# Side-chain swaps in an antibody Fv against a DUF493 protein

The target is a DUF493 domain-containing protein from unclassified Bacteroidota.

Target sequence: MESKSLDYNNLLFHLVKDFSWPNEYMFKFIVPFDVSSLNELKALFHSKAKVSHRESKNGKYISLTALQIMENPDEVIEIYLKAEKIKDIIAL

Starting Fv, with each chain numbered sequentially: VH: EVQLVESGGVVVQPGGSLRLSCAASGFTLSSVAMSWVRQAPGKGLEWVSLIFWSGKFTYYADSVKGRFTISRDNSKNSLYLQMSSLRAEDTALYYCASLPVKVKSSGEPQKNVWGKGTTVTVSS VL: DIQMTQSPSSLSASVGDRVTITCQASQVLDGILNWYQQKPGKAPKLLIYDASTLQTGVPSRFSGSGSGTDFTFTISSLQPEDIATYYCQQWKGLSITFGPGTKVDIK

Modelled complex:
């Protein structure tokens, strides 16, 4: 059992039911303030994705927003699965 | 012309194994999620299995879990159903079918495509 | 698991009649409910997506409505080519269930 993972079954069905495809999907993640974590996170997205990030007010975290064209619900779930491997990441 | 064509259905003994194939033409199979649906003689439709676009997310009806495996090979534009530990109650016409999602440009669901089916008979 | 029932199991009606078929789920549905038509010897055909959305190319005499546990499929004026069995089908989460079907014949 993965204690911090999203409920991917529920998310996958939500993507099927409530979205149209292809879709410019907005990802939001929080990672600890660490260049390695930020670079791992940025590497998840295609070079054409619209990616921005900023530090939290106290400097402890980085908030990243990425807008990327996703062809189907599977591609969205695959991004979350890859992101889950990054230490202490929070998906929003 | 958009088509799905199933093949591989035969008469097989209980406990046996069989692999069904479903070939798509006129459209790209990777653009749709897919399912297998069966219909026993004179009976209604029964969903068997679901596979999502990449092939990594697969789901099964309780009646076939552990015995059937759905897979897809997008490079061959094909869908498969590997069946094992076959039982008399698995006797049916097996269809492959696409599962529509809403298309962004139109707001309408994708066209739902079915094959004409392939018959599996499990008989002593 | 969700169980689906349909009423009636069969019916006969005259050309031009309004036909109503109901589908009932054992639990409140927050998923996708579809309606399929299967003519004798043919594969099923999707008519209604997500309770009420008519598929492209499906005649406007077909309609669907409902939510929760109770769903209705209507043929406003039955035609000879509508002889078929009609199935509701639920897709909730990653599980799919068909209703038992309603056979529609012409008198």
């Amino acid at each position: 059992m993965e204690s911090k993972s999203l409920d991917y079954n529920n998310l996958l069905f939500h993507l099927v039911k409530d979205f149209s495809w292809p879709n410019e999907y907005m990802f939001k993640f929080i990672v600890p303030f660490d260049v390695s974590s930020l670079n791992e996170l940025k590497a998840l997205f295609h070079s054409k994705a619209k990616v921005s990030h900023r530090e939290s007010k106290n400097g402890k975290y980085i908030s990243l927003t990425a807008l990327q064209i996703m062809e189907n619900p599977d591609e969205v779930i695959e991004i979350y699965l890859k992101a889950e491997k990054i230490k202490d990441i929070i998906a929003l | 012309e958009v088509q799905l064509v199933e093949s591989g259905g035969v008469v097989v003994q209980p406990g046996g194994s069989l692999r069904l194939s479903c070939a798509a033409s006129g459209f790209t199979l990777s653009s749709v999620a897919m399912s297998w649906v069966r219909q026993a003689p004179g009976k209604g439709l029964e969903w068997v299995s679901l596979i999502f676009w990449s092939g990594k997310f697969t789901y099964y009806a309780d009646s076939v879990k552990g015995r059937f495996t759905i897979s897809r090979d997008n490079s061959k534009n094909s869908l498969y159903l590997q069946m094992s530990s076959l039982r008399a109650e698995d006797t049916a016409l097996y269809y492959c079918a696409s599962l529509p999602v809403k298309v962004k440009s139109s707001g309408e669901p994708q066209k739902n495509v079915w094959g004409k089916g392939t018959t599996v008979t499990v008989s002593s | 698991d969700i169980q689906m029932t349909q009423s009636p199991s069969s019916l006969s009606a005259s050309v031009g009649d309004r036909v109503t078929i109901t589908c009932q789920a054992s639990q409140v549905l927050d998923g996708i409910l579809n309606w399929y038509q299967q003519k004798p010897g043919k594969a099923p055909k999707l008519l209604i997506y997500d309770a009420s959305t008519l598929q492209t190319g499906v005649p406007s005499r077909f309609s669907g409505s409902g939510s929760g546990t109770d769903f209705t499929f209507t043929i406003s004026s039955l035609q000879p080519e509508d002889i078929a069995t009609y199935y509701c089908q639920q897709w909730k989460g990653l599980s799919i269930t068909f209703g038992p079907g309603t056979k529609v014949d012409i008198k």

All structures and effects described here come from computation, and none has been confirmed by experiment.

## 1. Mutant L:S95T

The L:S95T swap is predicted to be neutral with respect to affinity for the target. (H: and L: mark the binder's heavy and light chains; unprefixed residues are the target's.) Neither serine nor threonine makes a lasting contact from this CDR-L3 position, so the added methyl group probably has nothing to engage. The starting design remains the reference, the best design so far and the parent of the next mutant.

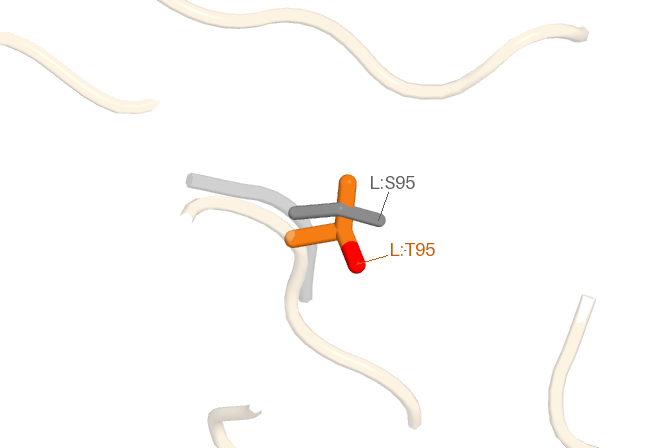
Close-up of L:S95T, with the old side chain in gray and the new one in orange; target residues, blue in these views, are too distant to appear here. Here and below, any dashes link polar atoms that lie close in one sampled model; the text counts only contacts that most of the models share.

## 2. Mutant H:F57L

After H:F57L, the modelled interface is much less stable. The CDR-H2 phenylalanine lies against L12, D74 and I77, whereas leucine only grazes L12 and D74. Nearby, H:S54 stops packing against D74, and H:K56 against E78. A new salt bridge between L:D50 and K17 does not compensate. Hydrophobicity alone seems insufficient here, and the swap is discarded.

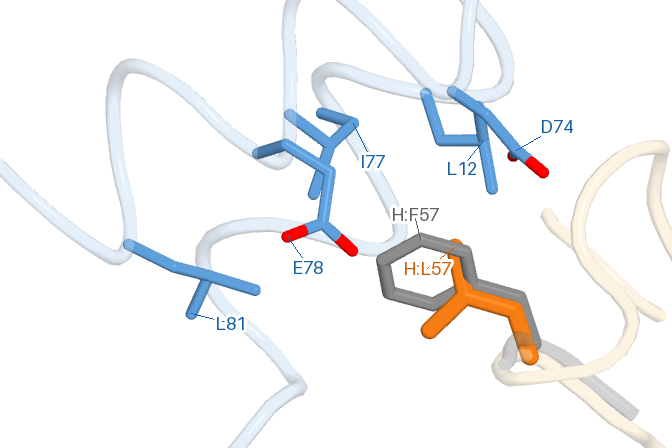
H:F57L beside target residues L12, D74, I77, E78 and L81.

## 3. Mutant H:A33I

The H:A33I form of the binder is predicted to grip the target more tightly. Alanine at this CDR-H1 position makes no persistent contact, while isoleucine just reaches V16. Meanwhile H:F52 loses its contact with V16, and H:V101 its contact with W21. The larger side chain may fill space at the edge of a hydrophobic patch, although the contacts alone do not account for the gain. This mutant becomes the reference.

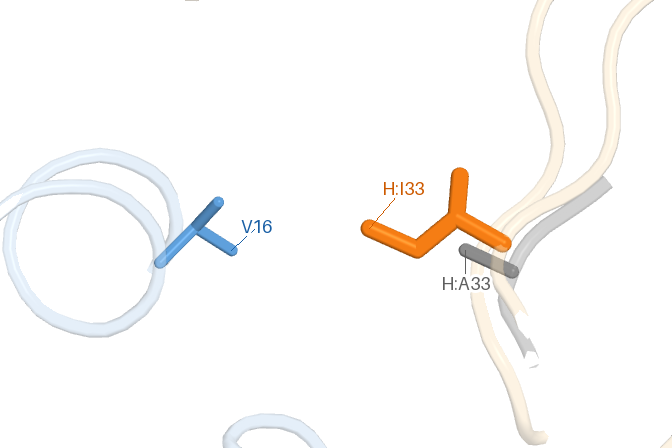
H:A33I beside target residue V16.

## 4. Mutant H:K104S

Compared with the reference, H:K104S produces equivalent predicted binding. The CDR-H3 lysine rests against S20 and W21, and its backbone hydrogen-bonds to that of W21. Serine keeps the backbone bond and the S20 contact, trading the W21 packing for hydrogen bonds to the main chain of S20, W21 and P22. The exchange appears even, suggesting that positive charge is dispensable here. The lysine stays.

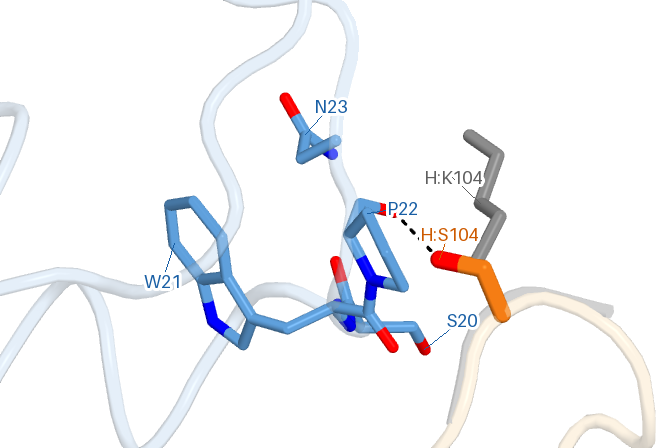
H:K104S with target residues S20, W21, P22 and N23.

## 5. Mutant H:F52W

For recognition of the target, H:F52W is computed to be unfavorable. In the reference, this CDR-H2 phenylalanine contacts L12. Tryptophan extends to F13 and V16 as well and hydrogen-bonds to N9. Its neighbors adjust: H:F57 leaves D74 and meets Y8, H:V101 reaches V16, and L:L94 reaches L6. The bulkier ring may push the surrounding interface into a poorer fit despite the added contacts. The reference is unchanged.

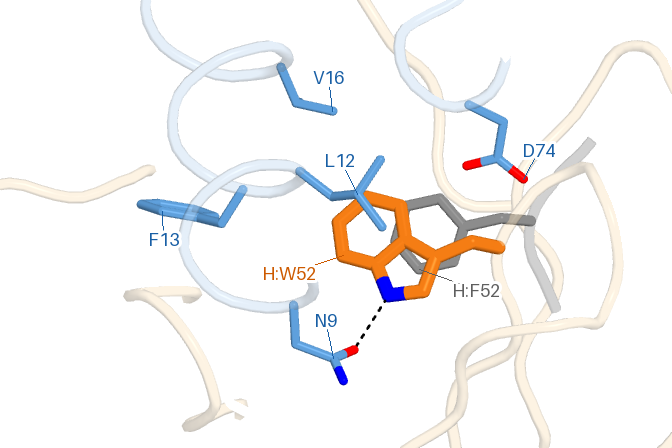
H:F52W among target residues N9, L12, F13, V16 and D74.

## 6. Mutant H:F52M

The H:F52M swap leaves predicted affinity about where it was. Methionine sits against L12, just as phenylalanine does. Taken with the tryptophan result, this suggests that the position needs a hydrophobic side chain of moderate size, which need not be aromatic. With no gain from methionine, the reference keeps H:F52.

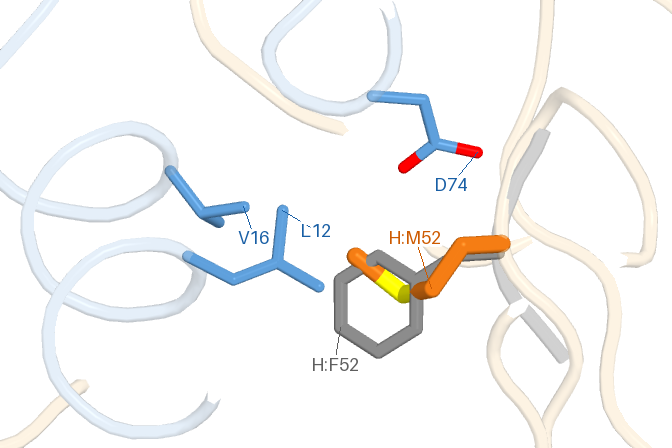
H:F52M with target residues L12, V16 and D74.

## 7. Mutant H:W53Q

With H:W53Q, the modelled interface is plausibly more stable. The CDR-H2 tryptophan covers V16, N72, P73 and D74. Glutamine retains the packing against N72 and P73, along with the backbone hydrogen bond to D74. Although H:S54 no longer packs against D74, H:F52 now meets V16 and D74, and H:F57 gains E78.

A slimmer, polar side chain may suit the polar surroundings of N72 and D74 while letting the neighboring phenylalanines settle against the target. The new reference carries both H:A33I and H:W53Q.

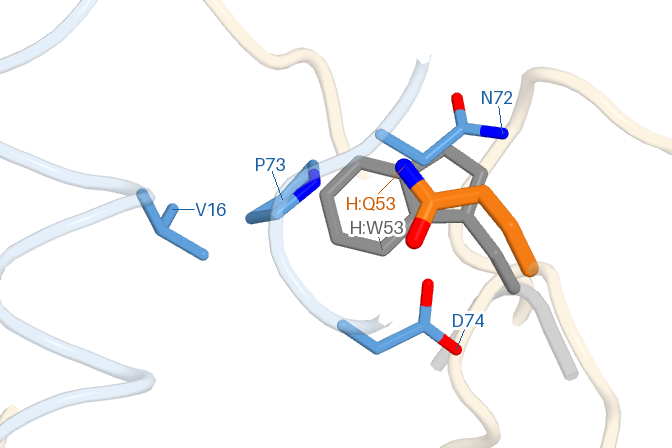
H:W53Q with target residues V16, N72, P73 and D74.

## 8. Mutant L:L94M

The L:L94M variant is expected to hold the target about as tightly as the reference does. Leucine and methionine both lie along N9, L12 and F13 from this CDR-L3 position. That largely nonpolar helical face seems to accept a branched or an unbranched hydrophobic side chain equally well. Leucine is retained.

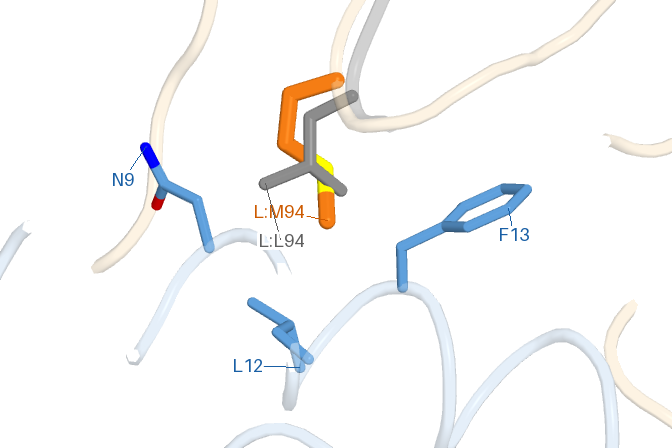
L:L94M beside target residues N9, L12 and F13.

## 9. Mutant H:Y59H

Relative to the reference, H:Y59H gives comparable binding in the model. The CDR-H2 tyrosine leans on N9 and hydrogen-bonds to it, while the shorter histidine merely brushes that residue. The bond probably contributes little, as is common when water can satisfy the same polar groups. The swap is not carried forward.

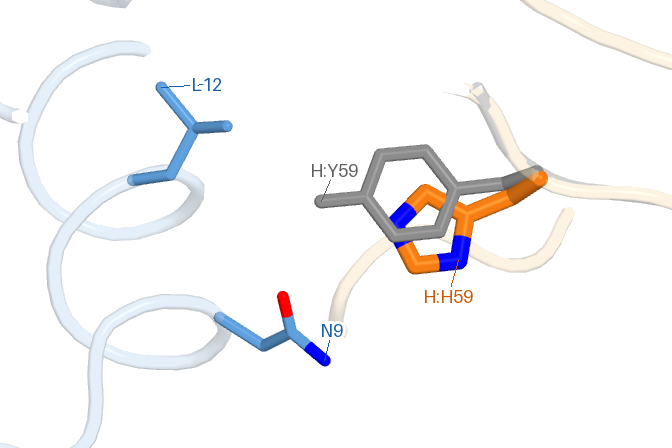
H:Y59H near target residues N9 and L12.

## 10. Mutant H:F57N

The predicted effect of H:F57N on target binding is strongly unfavorable. In the current reference, the phenylalanine spans L12, D74, I77, E78 and L81, bridging two target helices. Asparagine keeps only L12, and L:L94 loses its own contact with that residue. Like leucine, the amide apparently cannot cover the surface that the broad ring does. H:F57 stays.

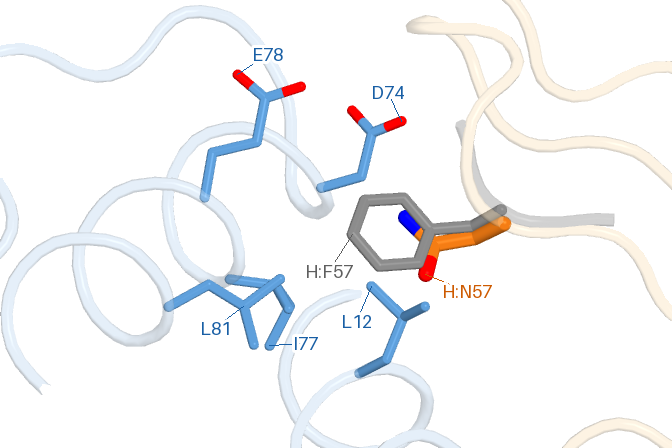
H:F57N with target residues L12, D74, I77, E78 and L81.

## 11. Mutant H:S31H

The H:S31H swap has no appreciable effect on computed affinity. The CDR-H1 serine makes only glancing contact with N72. Histidine hydrogen-bonds to N72 and rests against E71, and the backbone of H:S30 also bonds to N72. These polar additions at the rim may only repay the cost of displacing water. The reference stands.

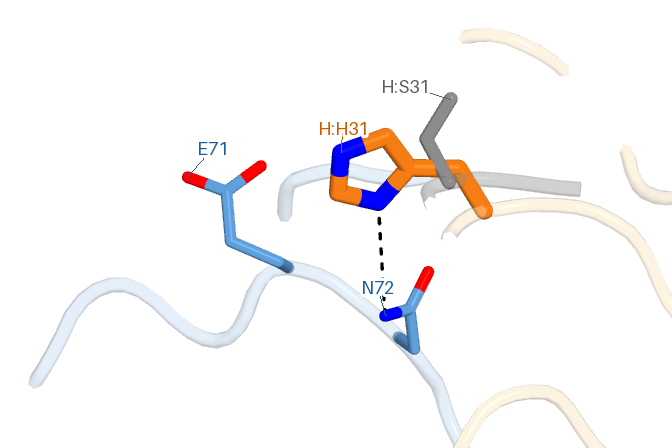
H:S31H beside target residues E71 and N72.

## 12. Mutant H:F52N

After H:F52N, the interface is predicted to be far less stable. The phenylalanine now nestles among L12, V16 and D74, but with asparagine the model finds no reliable binding arrangement, so new contacts cannot be described. Since methionine was tolerated, the likely problem is the loss of nonpolar bulk beside L12 and V16. The swap is dropped.

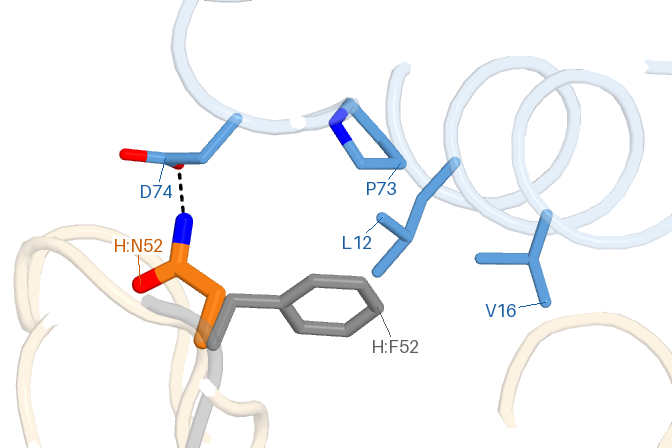
H:F52N with target residues L12, V16, P73 and D74.

## 13. Mutant H:K102D

In the model, the H:K102D form grips the target much less tightly. The CDR-H3 lysine hydrogen-bonds to the K17 backbone, lies against S20, and pairs its own backbone with that of W21. Aspartate maintains none of these interactions. H:V101 also loses W21 and L:L94 loses F13, although H:I33 sits more firmly against V16.

A short carboxylate cannot donate a hydrogen bond as lysine does, and it may be repelled by nearby D18, unseating the loop. The reference keeps its lysine.

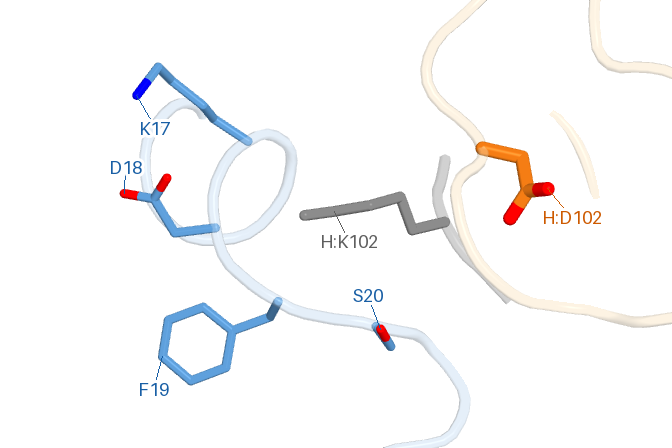
H:K102D with target residues K17, D18, F19 and S20.

## 14. Mutant H:F57A

Set against the reference, H:F57A yields looser predicted binding. Alanine gives up the ring's contacts with D74, I77, E78 and L81 and scarcely reaches L12, while L:L94 loses F13. All the replacements tried here point to a need for the ring's broad surface, though the contacts do not explain why alanine costs less than leucine or asparagine. Phenylalanine is kept.

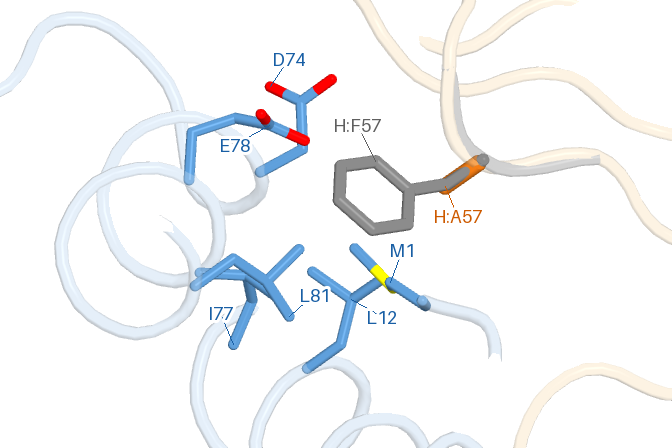
H:F57A with target residues L12, D74, I77, E78 and L81.

## 15. Mutant H:V103T

For binding to the target, H:V103T is predicted to be unfavorable. Valine and threonine both skim S20 and W21, so the contacts offer no explanation. The side chains are alike in shape, but threonine has a hydroxyl in place of a methyl. That polarity might disturb CDR-H3 between H:K102 and H:K104, whose backbones bond to W21. Valine remains.

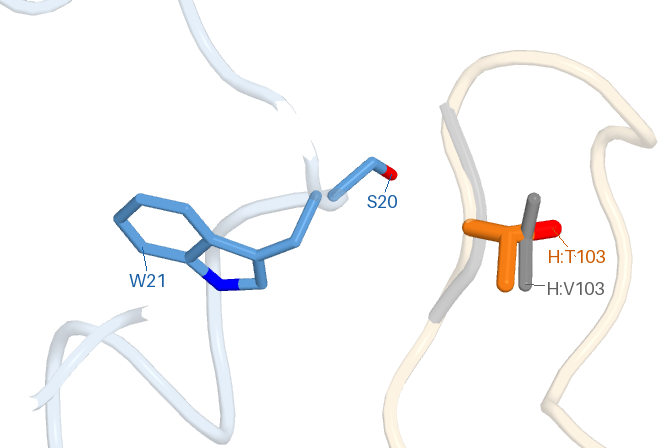
H:V103T beside target residues S20 and W21.

## 16. Mutant L:K92M

The L:K92M swap is essentially neutral for predicted affinity. Both side chains make only marginal contact with F13 from CDR-L3. A salt bridge appears between L:D30 and K17, perhaps because a competing positive charge has gone, but it brings no evident benefit. The swap is not adopted.

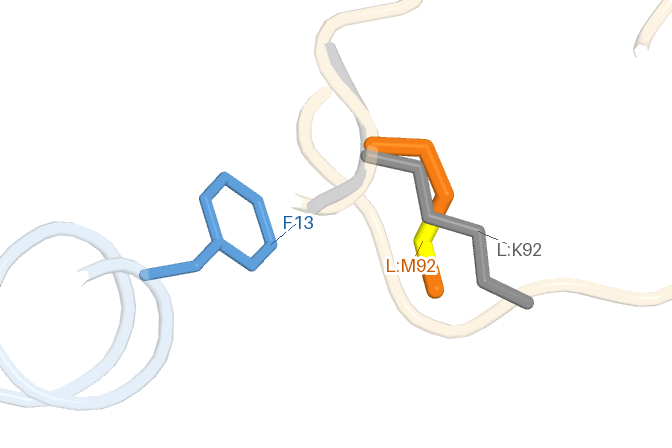
L:K92M beside target residue F13.

## 17. Mutant L:D30N

With L:D30N, the modelled interface is plausibly as stable as before. Aspartate and asparagine at this CDR-L1 position both brush F13 and K17. Removing the negative charge has little consequence, which fits the preceding mutant: charge pairing with K17 seems to add little here. The reference is retained.

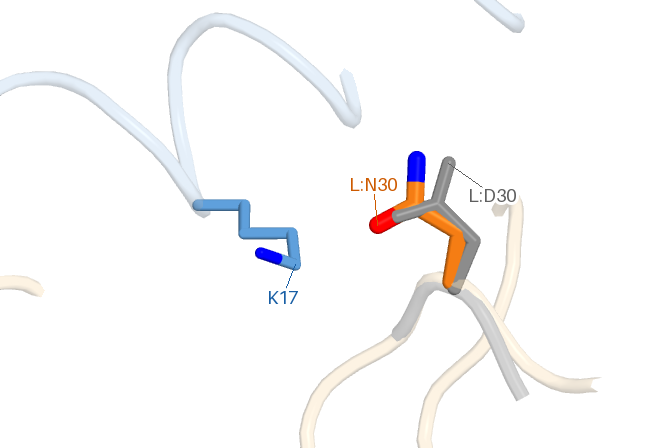
L:D30N beside target residue K17.

## 18. Mutant H:F52S

The H:F52S form is predicted to hold the target far more weakly. Phenylalanine contacts L12, V16 and D74, whereas serine, like asparagine, leaves the model without a trustworthy placement of the binder. Across the series, small polar residues appear to leave the hydrophobic site unfilled, tryptophan to crowd it, and methionine to fit. The swap is discarded.

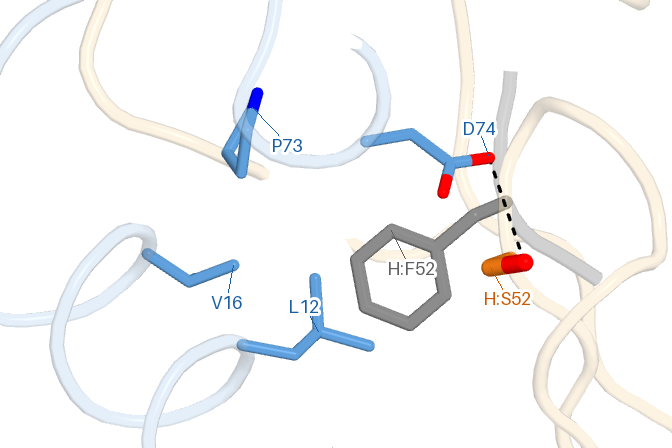
H:F52S with target residues L12, V16, P73 and D74.

## The resulting design and what the target favors

The best design overall carries H:A33I and H:W53Q. Its predicted binding is far better than that of the starting Fv, and its interface is modelled with confidence.

Final sequence: VH: EVQLVESGGVVVQPGGSLRLSCAASGFTLSSVIMSWVRQAPGKGLEWVSLIFQSGKFTYYADSVKGRFTISRDNSKNSLYLQMSSLRAEDTALYYCASLPVKVKSSGEPQKNVWGKGTTVTVSS VL: DIQMTQSPSSLSASVGDRVTITCQASQVLDGILNWYQQKPGKAPKLLIYDASTLQTGVPSRFSGSGSGTDFTFTISSLQPEDIATYYCQQWKGLSITFGPGTKVDIK

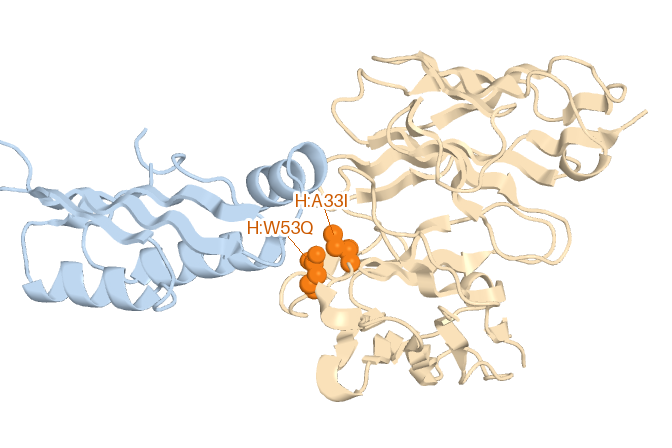
The final complex, with the target in pale blue, the binder in pale orange and the side chains that differ from the start as orange spheres.

The predictions favor hydrophobic coverage of the helical surface formed by L12, F13, V16, I77 and L81. H:F57 does best as an aromatic ring spanning the two helices, and H:F52 as a medium-sized hydrophobic residue, phenylalanine or methionine. Isoleucine is preferred to alanine at H:33, near V16. The light chain completes the patch with leucine or methionine at L:94 and with L:I32 and L:W91, which were not varied.

Beside N72, P73 and D74, glutamine is favored over tryptophan at H:53. The untested H:S54 and H:K56 add hydrogen bonding to D74 and a salt bridge to E78. Along the S20–W21 loop, the predictions favor lysine at H:102, valine at H:103 and intact backbone pairing with W21, while H:104 accepts lysine or serine.

The swaps to avoid, on these predictions, are those that shrink H:F57, put a small polar residue or tryptophan at H:52, place an acid at H:102, or add a hydroxyl at H:103. Extra polar contacts at the rim are expected to offer little.